Nanobody mutations at the surface of a transposon Pol polyprotein

The target is the retrovirus-related Pol polyprotein from transposon TNT 1-94 of Pentapetalae, possibly just one domain of it.

Target sequence: MRQKHQGSTKVKRAQLQALRREFELLTMKEGEKVDIFLGRALSMVNKMKSNGENMEQSMVVSKILRSLTSKYNYIVCSIEESNDLSSLTLDELHGSLLVHEQRMQEQSVEEQVLKISQDESLGQGRG

Starting nanobody, numbered sequentially along the chain: QVQLVESGGGSVQAGGSLRLSCAASGSTDDIIVVGWFRQAPGKEREGVAALVVYFGRKYYANSVKGRFTVSLDNAKNTVYLQMNSLKPEDTALYYCAAGDVDDDRTTPFDVFDYWGQGTQVTVSA

Folding the sequences together gives this model.
Amino acid sequence: MRQKHQGSTKVKRAQLQALRREFELLTMKEGEKVDIFLGRALSMVNKMKSNGENMEQSMVVSKILRSLTSKYNYIVCSIEESNDLSSLTLDELHGSLLVHEQRMQEQSVEEQVLKISQDESLGQGRG
Amino acid sequence: QVQLVESGGGSVQAGGSLRLSCAASGSTDDIIVVGWFRQAPGKEREGVAALVVYFGRKYYANSVKGRFTVSLDNAKNTVYLQMNSLKPEDTALYYCAAGDVDDDRTTPFDVFDYWGQGTQVTVSA
Repeated sequence: MRQKHQGSTKVKRAQLQALRREFELLTMKEGEKVDIFLGRALSMVNKMKSNGENMEQSMVVSKILRSLTSKYNYIVCSIEESNDLSSLTLDELHGSLLVHEQRMQEQSVEEQVLKISQDESLGQGRG
Repeated sequence: QVQLVESGGGSVQAGGSLRLSCAASGSTDDIIVVGWFRQAPGKEREGVAALVVYFGRKYYANSVKGRFTVSLDNAKNTVYLQMNSLKPEDTALYYCAAGDVDDDRTTPFDVFDYWGQGTQVTVSA
């Protein structure tokens, strides 16, 4: 039994090292929705746990905050200044990121409206 | 590989309800999104509902919002679509779909690699 666990432990350790590397390289993609990015991140966390990794919630929270696209820089700074990251839950982080994502979508619509109005002014220009 | 098998389709009068089920089997650990799509005769397949497995966030097409509810039972690896206040325009072949972490996905309704065979829903006036 223990001899097979030693062989199984070696395989699990090698798999865990590969998963750690993947997790360290994990970043949010351009245009990716928060739900999708967090889903990818938590899938990796669950795989690492299955291979013997013990991950504190605060480590996962910190990785997520470091891995967001630069469009989230403002909310990341705000979260870090307003919270004790050792006690921030994944649900709380998720909620804050969703609110910010909605705000960015509204701001993008406003920018397109301004561009259309500017183009109409130029095209209709004062003769 | 992931296999998806739908059930629960049938015929119902307008205003009625049906509950679709989708049993998932195989290597489901990497599935991050599950959803329901439908295709009426002569139309393109359209997204109906999606559920992101982590955090349980649900997304709906505007045409079904408030009437349909997607849910997941992780213990049974089964996705449900509760369809209430059914209308004749809901008549379609309904497909269960799943997407994994390796897909080039950015939104919940993006590319799905795994599809069921479909279950027919017919709503009479």

All structures and effects on binding described here come from computational prediction, not from measurement.

1. What happens when the binder's arginine 105, in CDR3, is changed to tryptophan? Predicted binding is weaker than for the starting design, which remains the reference. Arg105 rests against the target's Ile36, whereas the tryptophan variant cannot be placed on the target with confidence. A rigid double ring may fit this spot less well than a flexible chain, though there is no reliable structure to confirm it.

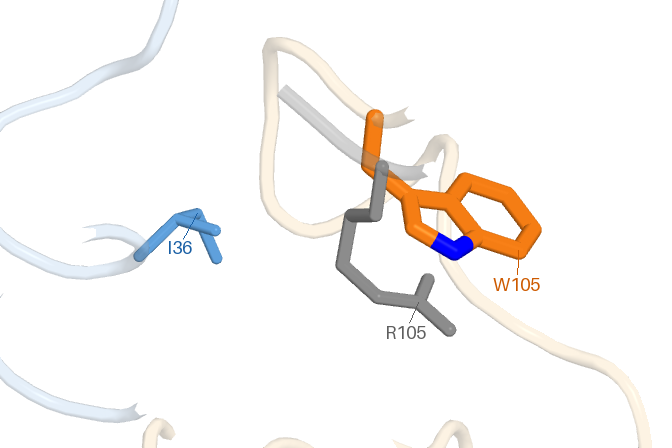
Arginine 105 to tryptophan beside target Ile36, overlaid on the reference pose, with the old side chain gray, the new one orange and target residues blue. In every panel, a dashed line is a polar contact in that particular model; the description keeps to bonds found in a majority of the models.

2. How does the binder fare with tyrosine 54 to glycine, arginine 57 to methionine, tyrosine 59 to isoleucine and threonine 107 to leucine? Predicted binding is far weaker, and no dependable arrangement emerges. In the reference, CDR2's Tyr54 lies against target Gly39, Leu42 and Ser43 and hydrogen bonds to Asn46. Binder Arg57 forms a salt bridge with target Asp35, binder Tyr59 hydrogen bonds to the same aspartate, and CDR3's Thr107 touches target Lys33. Removing a ring and two polar partners of Asp35 is plausibly costly, but the four effects cannot be separated.

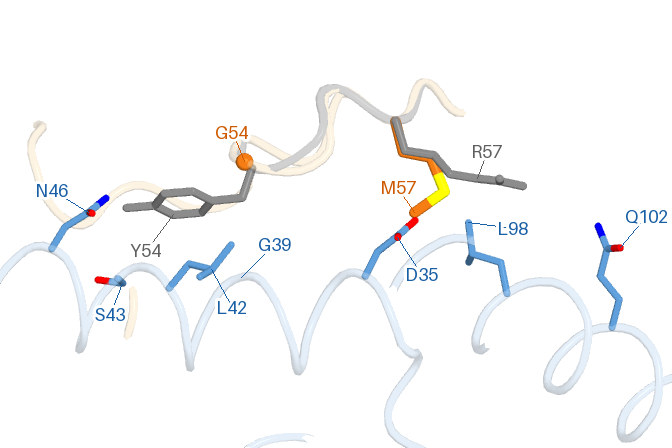
Tyrosine 54 to glycine and arginine 57 to methionine, overlaid on the reference pose, near target Asp35, Gly39, Leu42, Ser43, Asn46 and Leu98.

3. What about valine 52 to histidine, arginine 105 to leucine, threonine 107 to glutamate and phenylalanine 112 to arginine? This set makes predicted binding much weaker and leaves the binder's position uncertain. CDR2's Val52 sits against target Asp35, where a histidine might be too bulky. The contacts of Arg105 with target Ile36 and Thr107 with target Lys33 are also at stake, while Phe112 has no lasting target contact. No single mutation can be blamed.

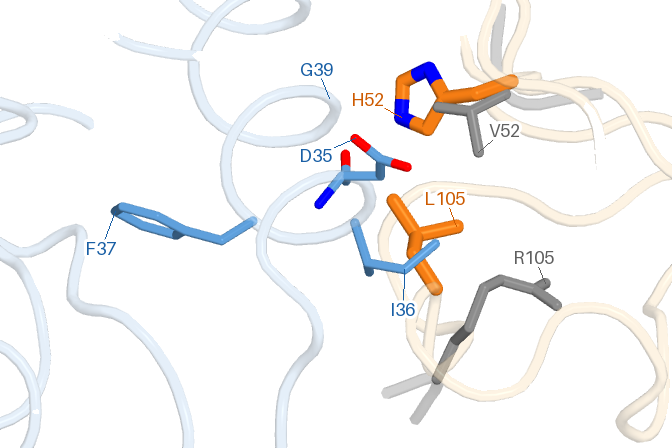
Arginine 105 to leucine and valine 52 to histidine, overlaid on the reference pose, with target Asp35, Ile36, Phe37 and Gly39.

4. What does valine 52 to alanine do on its own? Predicted binding is stronger, and this variant becomes the reference. Ala52 still touches target Asp35, but the binder shifts. Its Asp30, in CDR1, gains a hydrogen bond to target Ser43, while its Arg57 loses the salt bridge with Asp35. The smaller side chain probably lets the loop settle more comfortably against the target helix.

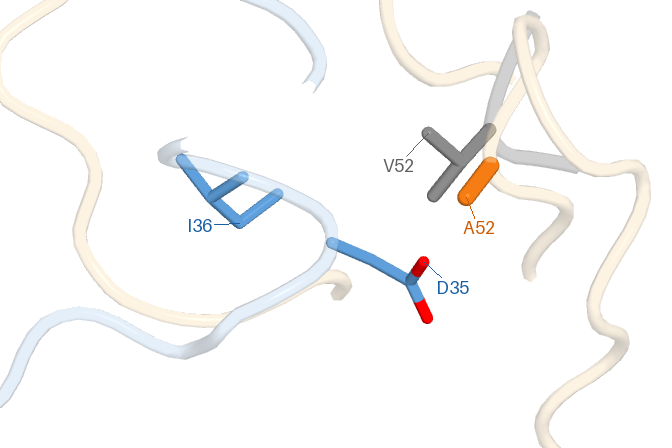
Valine 52 to alanine, with target Asp35 and Ile36.

5. What follows from changing aspartate 104, in CDR3, to glutamine? The variant is predicted to bind more weakly. Asp104 forms a salt bridge with Lys29 in a target loop, and neutral glutamine only grazes that lysine. As the binder shifts, its Arg105 leaves target Ile36, its Ile32 meets that residue instead, and its Arg57 regains the bridge to target Asp35. The gains apparently do not compensate, which suggests that the negative charge at 104 is useful.

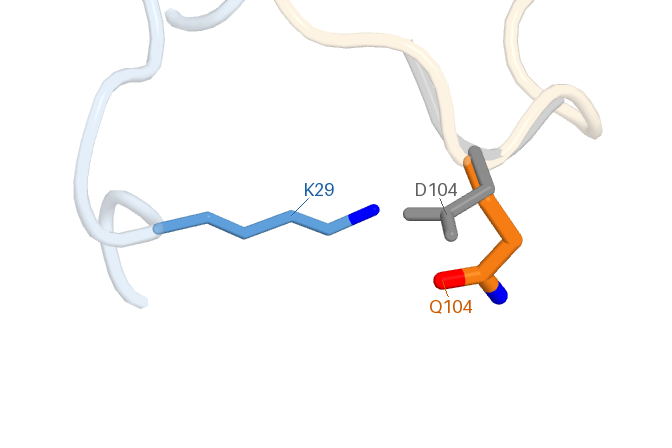
Aspartate 104 to glutamine, with target Lys29.

6. How do alanine 52 to serine, tyrosine 54 to phenylalanine, valine 101 to alanine and aspartate 103 to serine work together? They weaken predicted binding. Phe54 keeps the ring contacts with target Gly39, Leu42 and Ser43 but has no hydroxyl to bond with Asn46. The pose moves, and binder Phe55 loses touch with target Leu90. Binder positions 52 and 101 still meet target Asp35 and Arg40, respectively, and 103 still just brushes target Lys29. The missing hydrogen bond is a reasonable suspect, although it is not tested alone.

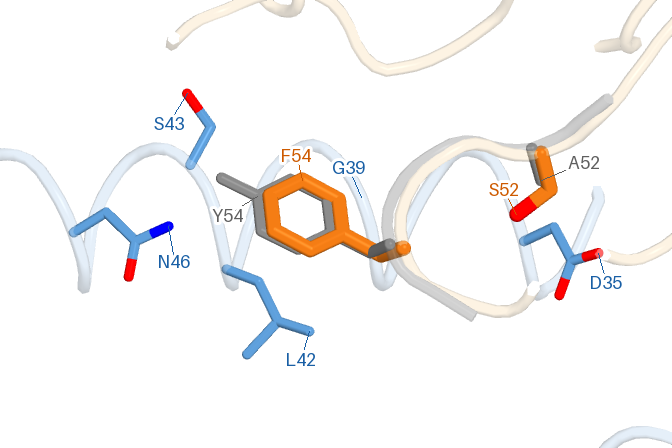
Tyrosine 54 to phenylalanine and alanine 52 to serine, with target Asp35, Gly39, Leu42, Ser43 and Asn46.

7. What is the effect of valine 101 to threonine with threonine 107 to isoleucine? Predicted binding is weaker. Val101 leans on target Arg40, while the similarly sized but polar threonine only skims Arg40, Ser43 and Lys47. Ile107 does not maintain the contact that threonine makes with target Lys33. Binder Arg57 recovers its salt bridge with target Asp35, but the looser fit at two CDR3 positions seems to count for more.

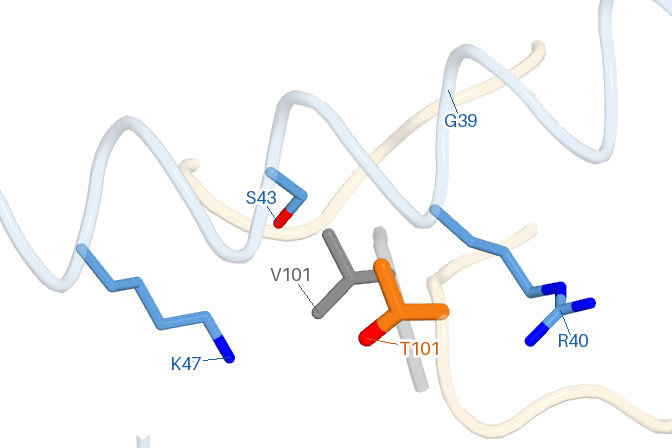
Valine 101 to threonine, with target Gly39, Arg40, Ser43 and Lys47.

8. Where do tyrosine 59 to arginine and proline 108 to alanine lead? They lead to far weaker predicted binding, with no trustworthy placement of the binder. Arginine could in principle pair with target Asp35, but it replaces a tyrosine that already hydrogen bonds there. Alanine offers less surface than Pro108, which lies against target Ile36, and may also loosen CDR3. Either mutation, or both, could be responsible.

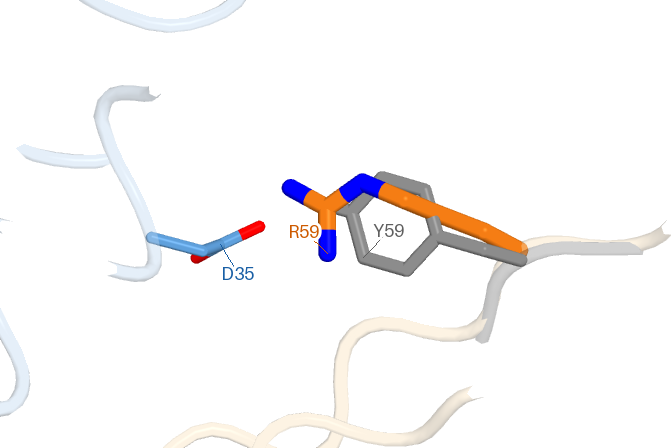
Tyrosine 59 to arginine, overlaid on the reference pose, with target Asp35.

9. What comes of isoleucine 32 to leucine, phenylalanine 55 to glycine, aspartate 104 to leucine and threonine 107 to histidine? Predicted binding weakens sharply, and the modelled complex is unreliable. CDR2's Phe55 nestles among target Leu38, Leu42, Leu90 and His94, a largely hydrophobic patch that glycine cannot fill. Leucine at 104 cannot form the salt bridge with target Lys29. Both losses are likely contributors, though the changes at Ile32, beside target Gly39, and Thr107, beside target Lys33, may matter too.

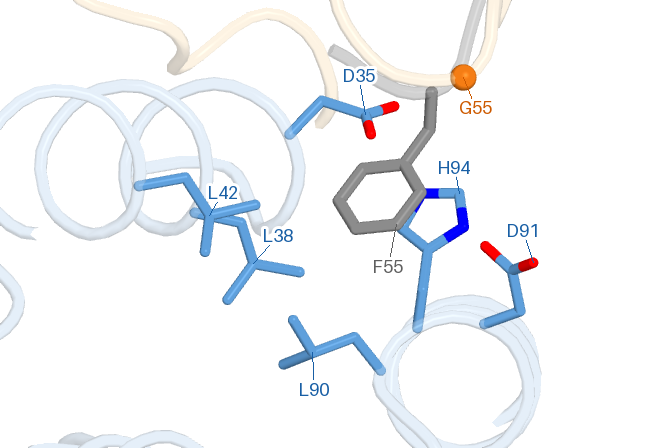
Phenylalanine 55 to glycine, overlaid on the reference pose, with target Asp35, Leu38, Leu42, Leu90, Asp91 and His94.

10. What happens with arginine 57 to threonine and valine 101 to alanine? Predicted binding is stronger, so both mutations join Ala52 in the new reference. Arg57 lies along target Asp35 and Leu98 and forms a salt bridge with target Glu101. The shorter threonine gives up Leu98 and Glu101 but hydrogen bonds to Asp35 while still touching it, and the pose adjusts. Binder Ala101 keeps the contact with target Arg40. A short polar group may suit Asp35 well, but the credit belongs to the pair, especially as Ala101 also appears in the weaker variant 6.

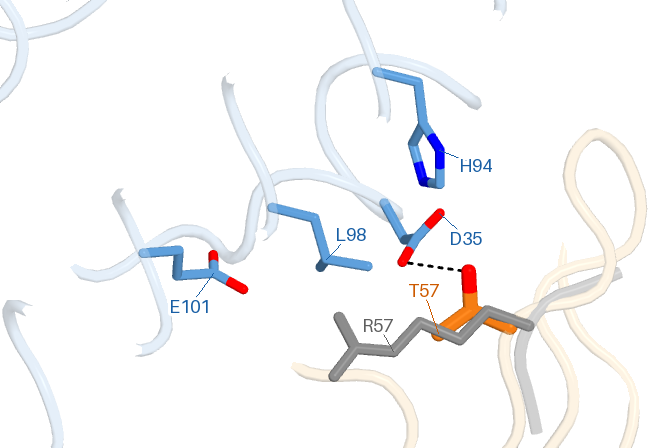
Arginine 57 to threonine, with target Asp35, His94, Leu98 and Glu101.

11. How does the design respond to isoleucine 32 to threonine, tyrosine 54 to lysine, threonine 57 to serine and tyrosine 59 to glutamate? Binding is predicted to be much weaker, and the binder finds no convincing seat. In the reference, Ile32 touches target Gly39, Tyr54 touches target Leu42, and Thr57 and Tyr59 both hydrogen bond to target Asp35. Glutamate at 59 would put like charges together, and lysine at 54 would bring a charge next to a leucine. These are plausible liabilities, neither of them isolated here.

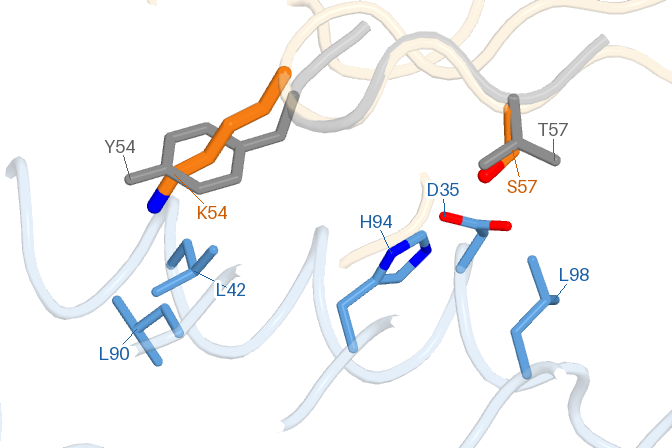
Tyrosine 54 to lysine and threonine 57 to serine, overlaid on the reference pose, with target Asp35, Leu42, Leu90, His94 and Leu98.

12. What about isoleucine 32 to valine together with tyrosine 54 to asparagine? The result is weaker predicted binding, in a different pose. Val32 keeps target Gly39 and adds Arg40, while Asn54 meets Gly39 instead of the Leu42 that tyrosine reaches. A small amide may be a poor substitute for a ring on this helix, though the valine could also contribute to the rearrangement.

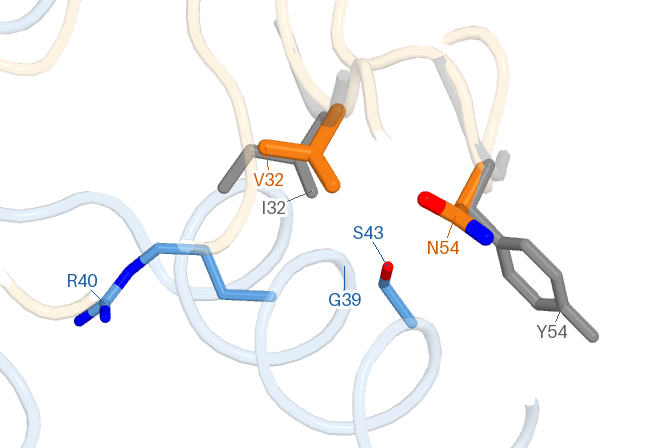
Isoleucine 32 to valine and tyrosine 54 to asparagine, with the old binder laid onto the new pose beside target Gly39, Arg40 and Ser43.

13. What do aspartate 103 to serine, threonine 107 to glycine, proline 108 to isoleucine and valine 111 to aspartate do, all in CDR3? They strengthen predicted binding, and all four are carried into the reference. Ile108 covers target Lys33 and Ile36, as proline does, while Gly107 makes only glancing contact with them. Position 103 stays at the fringe of target Lys29, and 111 has no persistent target contact. With a shift in pose, binder Thr57 trades its packing against target Asp35 for an added hydrogen bond to target His94. A flexible glycine beside a hydrophobic isoleucine may help the loop settle, but the contacts do not single out a cause.

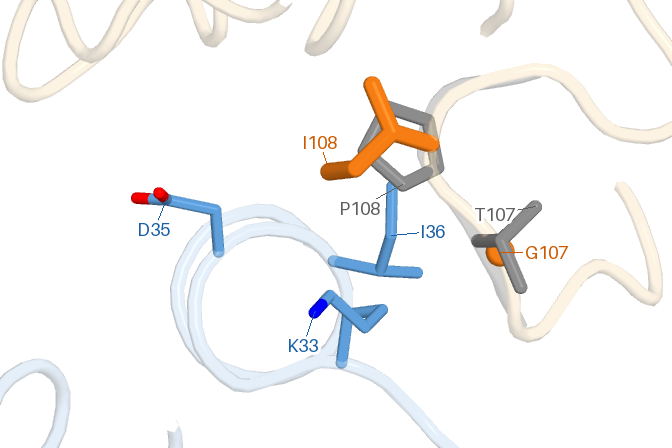
Proline 108 to isoleucine and threonine 107 to glycine, with target Lys33, Asp35 and Ile36.

14. What results from tyrosine 54 to threonine, phenylalanine 55 to isoleucine, tyrosine 59 to phenylalanine and arginine 105 to lysine? Predicted binding is far weaker, and the binder docks differently. Thr54 hydrogen bonds to target Asn46 and touches Ser50, abandoning Gly39, Leu42 and Ser43. Ile55 keeps only Leu42 from its old patch and meets target Val45 and Lys49. Phe59 moves onto much of the vacated surface but cannot hydrogen bond to target Asp35. Lys105 leaves target Ile36 for a backbone hydrogen bond with Lys47. The new contacts seem a poor exchange for the original arrangement of rings.

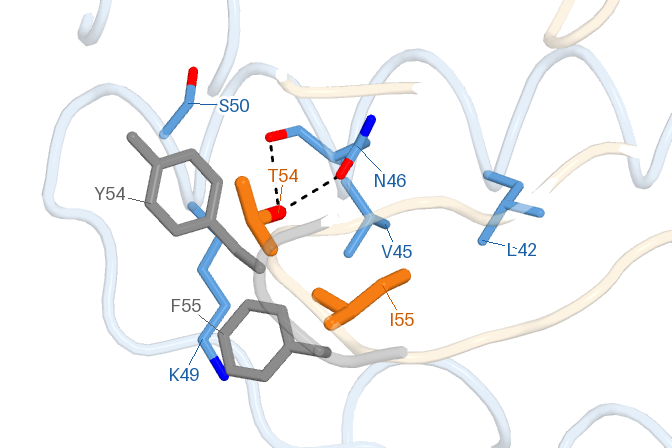
Tyrosine 54 to threonine and phenylalanine 55 to isoleucine, with the old binder laid onto the new pose beside target Leu42, Val45, Asn46, Lys49 and Ser50.

15. What does phenylalanine 55 to asparagine do alone? It makes predicted binding much weaker. Asn55 hydrogen bonds to target Asp35 and still touches His94, but loses Leu38, Leu42 and Leu90. The binder shifts, and its Ala101 picks up contact with target Arg40. Because this is the only mutation, it is good evidence that, in the prediction, a new hydrogen bond cannot replace a hydrophobic ring among these leucines.

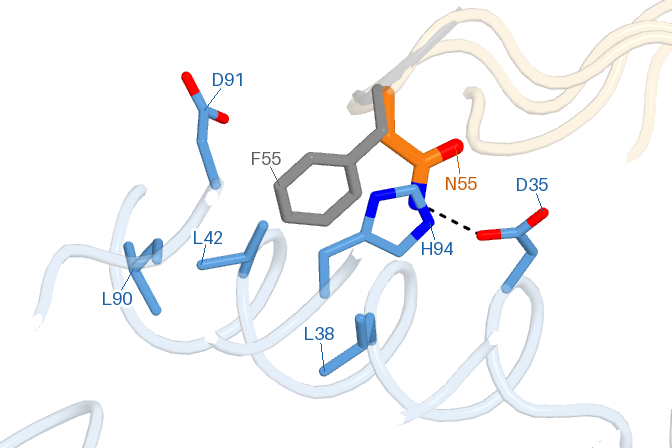
Phenylalanine 55 to asparagine, with target Asp35, Leu38, Leu42, Leu90, Asp91 and His94.

The best design overall is variant 13, which carries Ala52, Thr57, Ala101, Ser103, Gly107, Ile108 and Asp111. Its predicted binding is far stronger than that of the starting design, and its interface is modelled with confidence.

Final sequence: QVQLVESGGGSVQAGGSLRLSCAASGSTDDIIVVGWFRQAPGKEREGVAALAVYFGTKYYANSVKGRFTVSLDNAKNTVYLQMNSLKPEDTALYYCAAGDADSDRTGIFDDFDYWGQGTQVTVSA

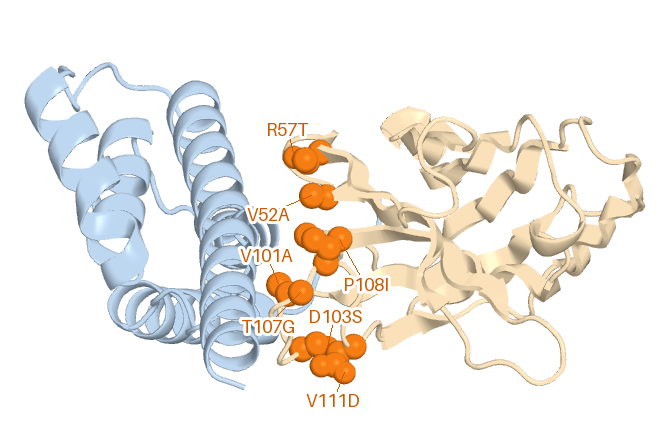
The final complex, with the target pale blue, the binder pale orange and side chains that differ from the start as orange spheres.

The predictions favor a binder anchored by two CDR2 rings. Phe55 fills the patch formed by target Leu38, Leu42, Leu90 and His94, while Tyr54 covers target Gly39, Leu42 and Ser43 and hydrogen bonds to Ser43 and Asn46. Around target Asp35, they favor a small alanine at binder position 52 and hydroxyl groups from Thr57 and Tyr59, with Thr57 also reaching target His94.

Elsewhere, the favored design pairs binder Asp104 with target Lys29 and binder Asp30 with target Lys47, and sets its Ile32 against target Gly39. In CDR3, Thr106 makes a backbone hydrogen bond with target Lys33, Arg105 rests on target Ile36, and Ile108 covers both.

The single mutations argue against a small polar residue at 55, loss of the charge at 104 and tryptophan at 105. Less certainly, since the evidence comes from combined mutations, the predictions also disfavor replacing Tyr54 or Tyr59 and putting a larger side chain than threonine at 107.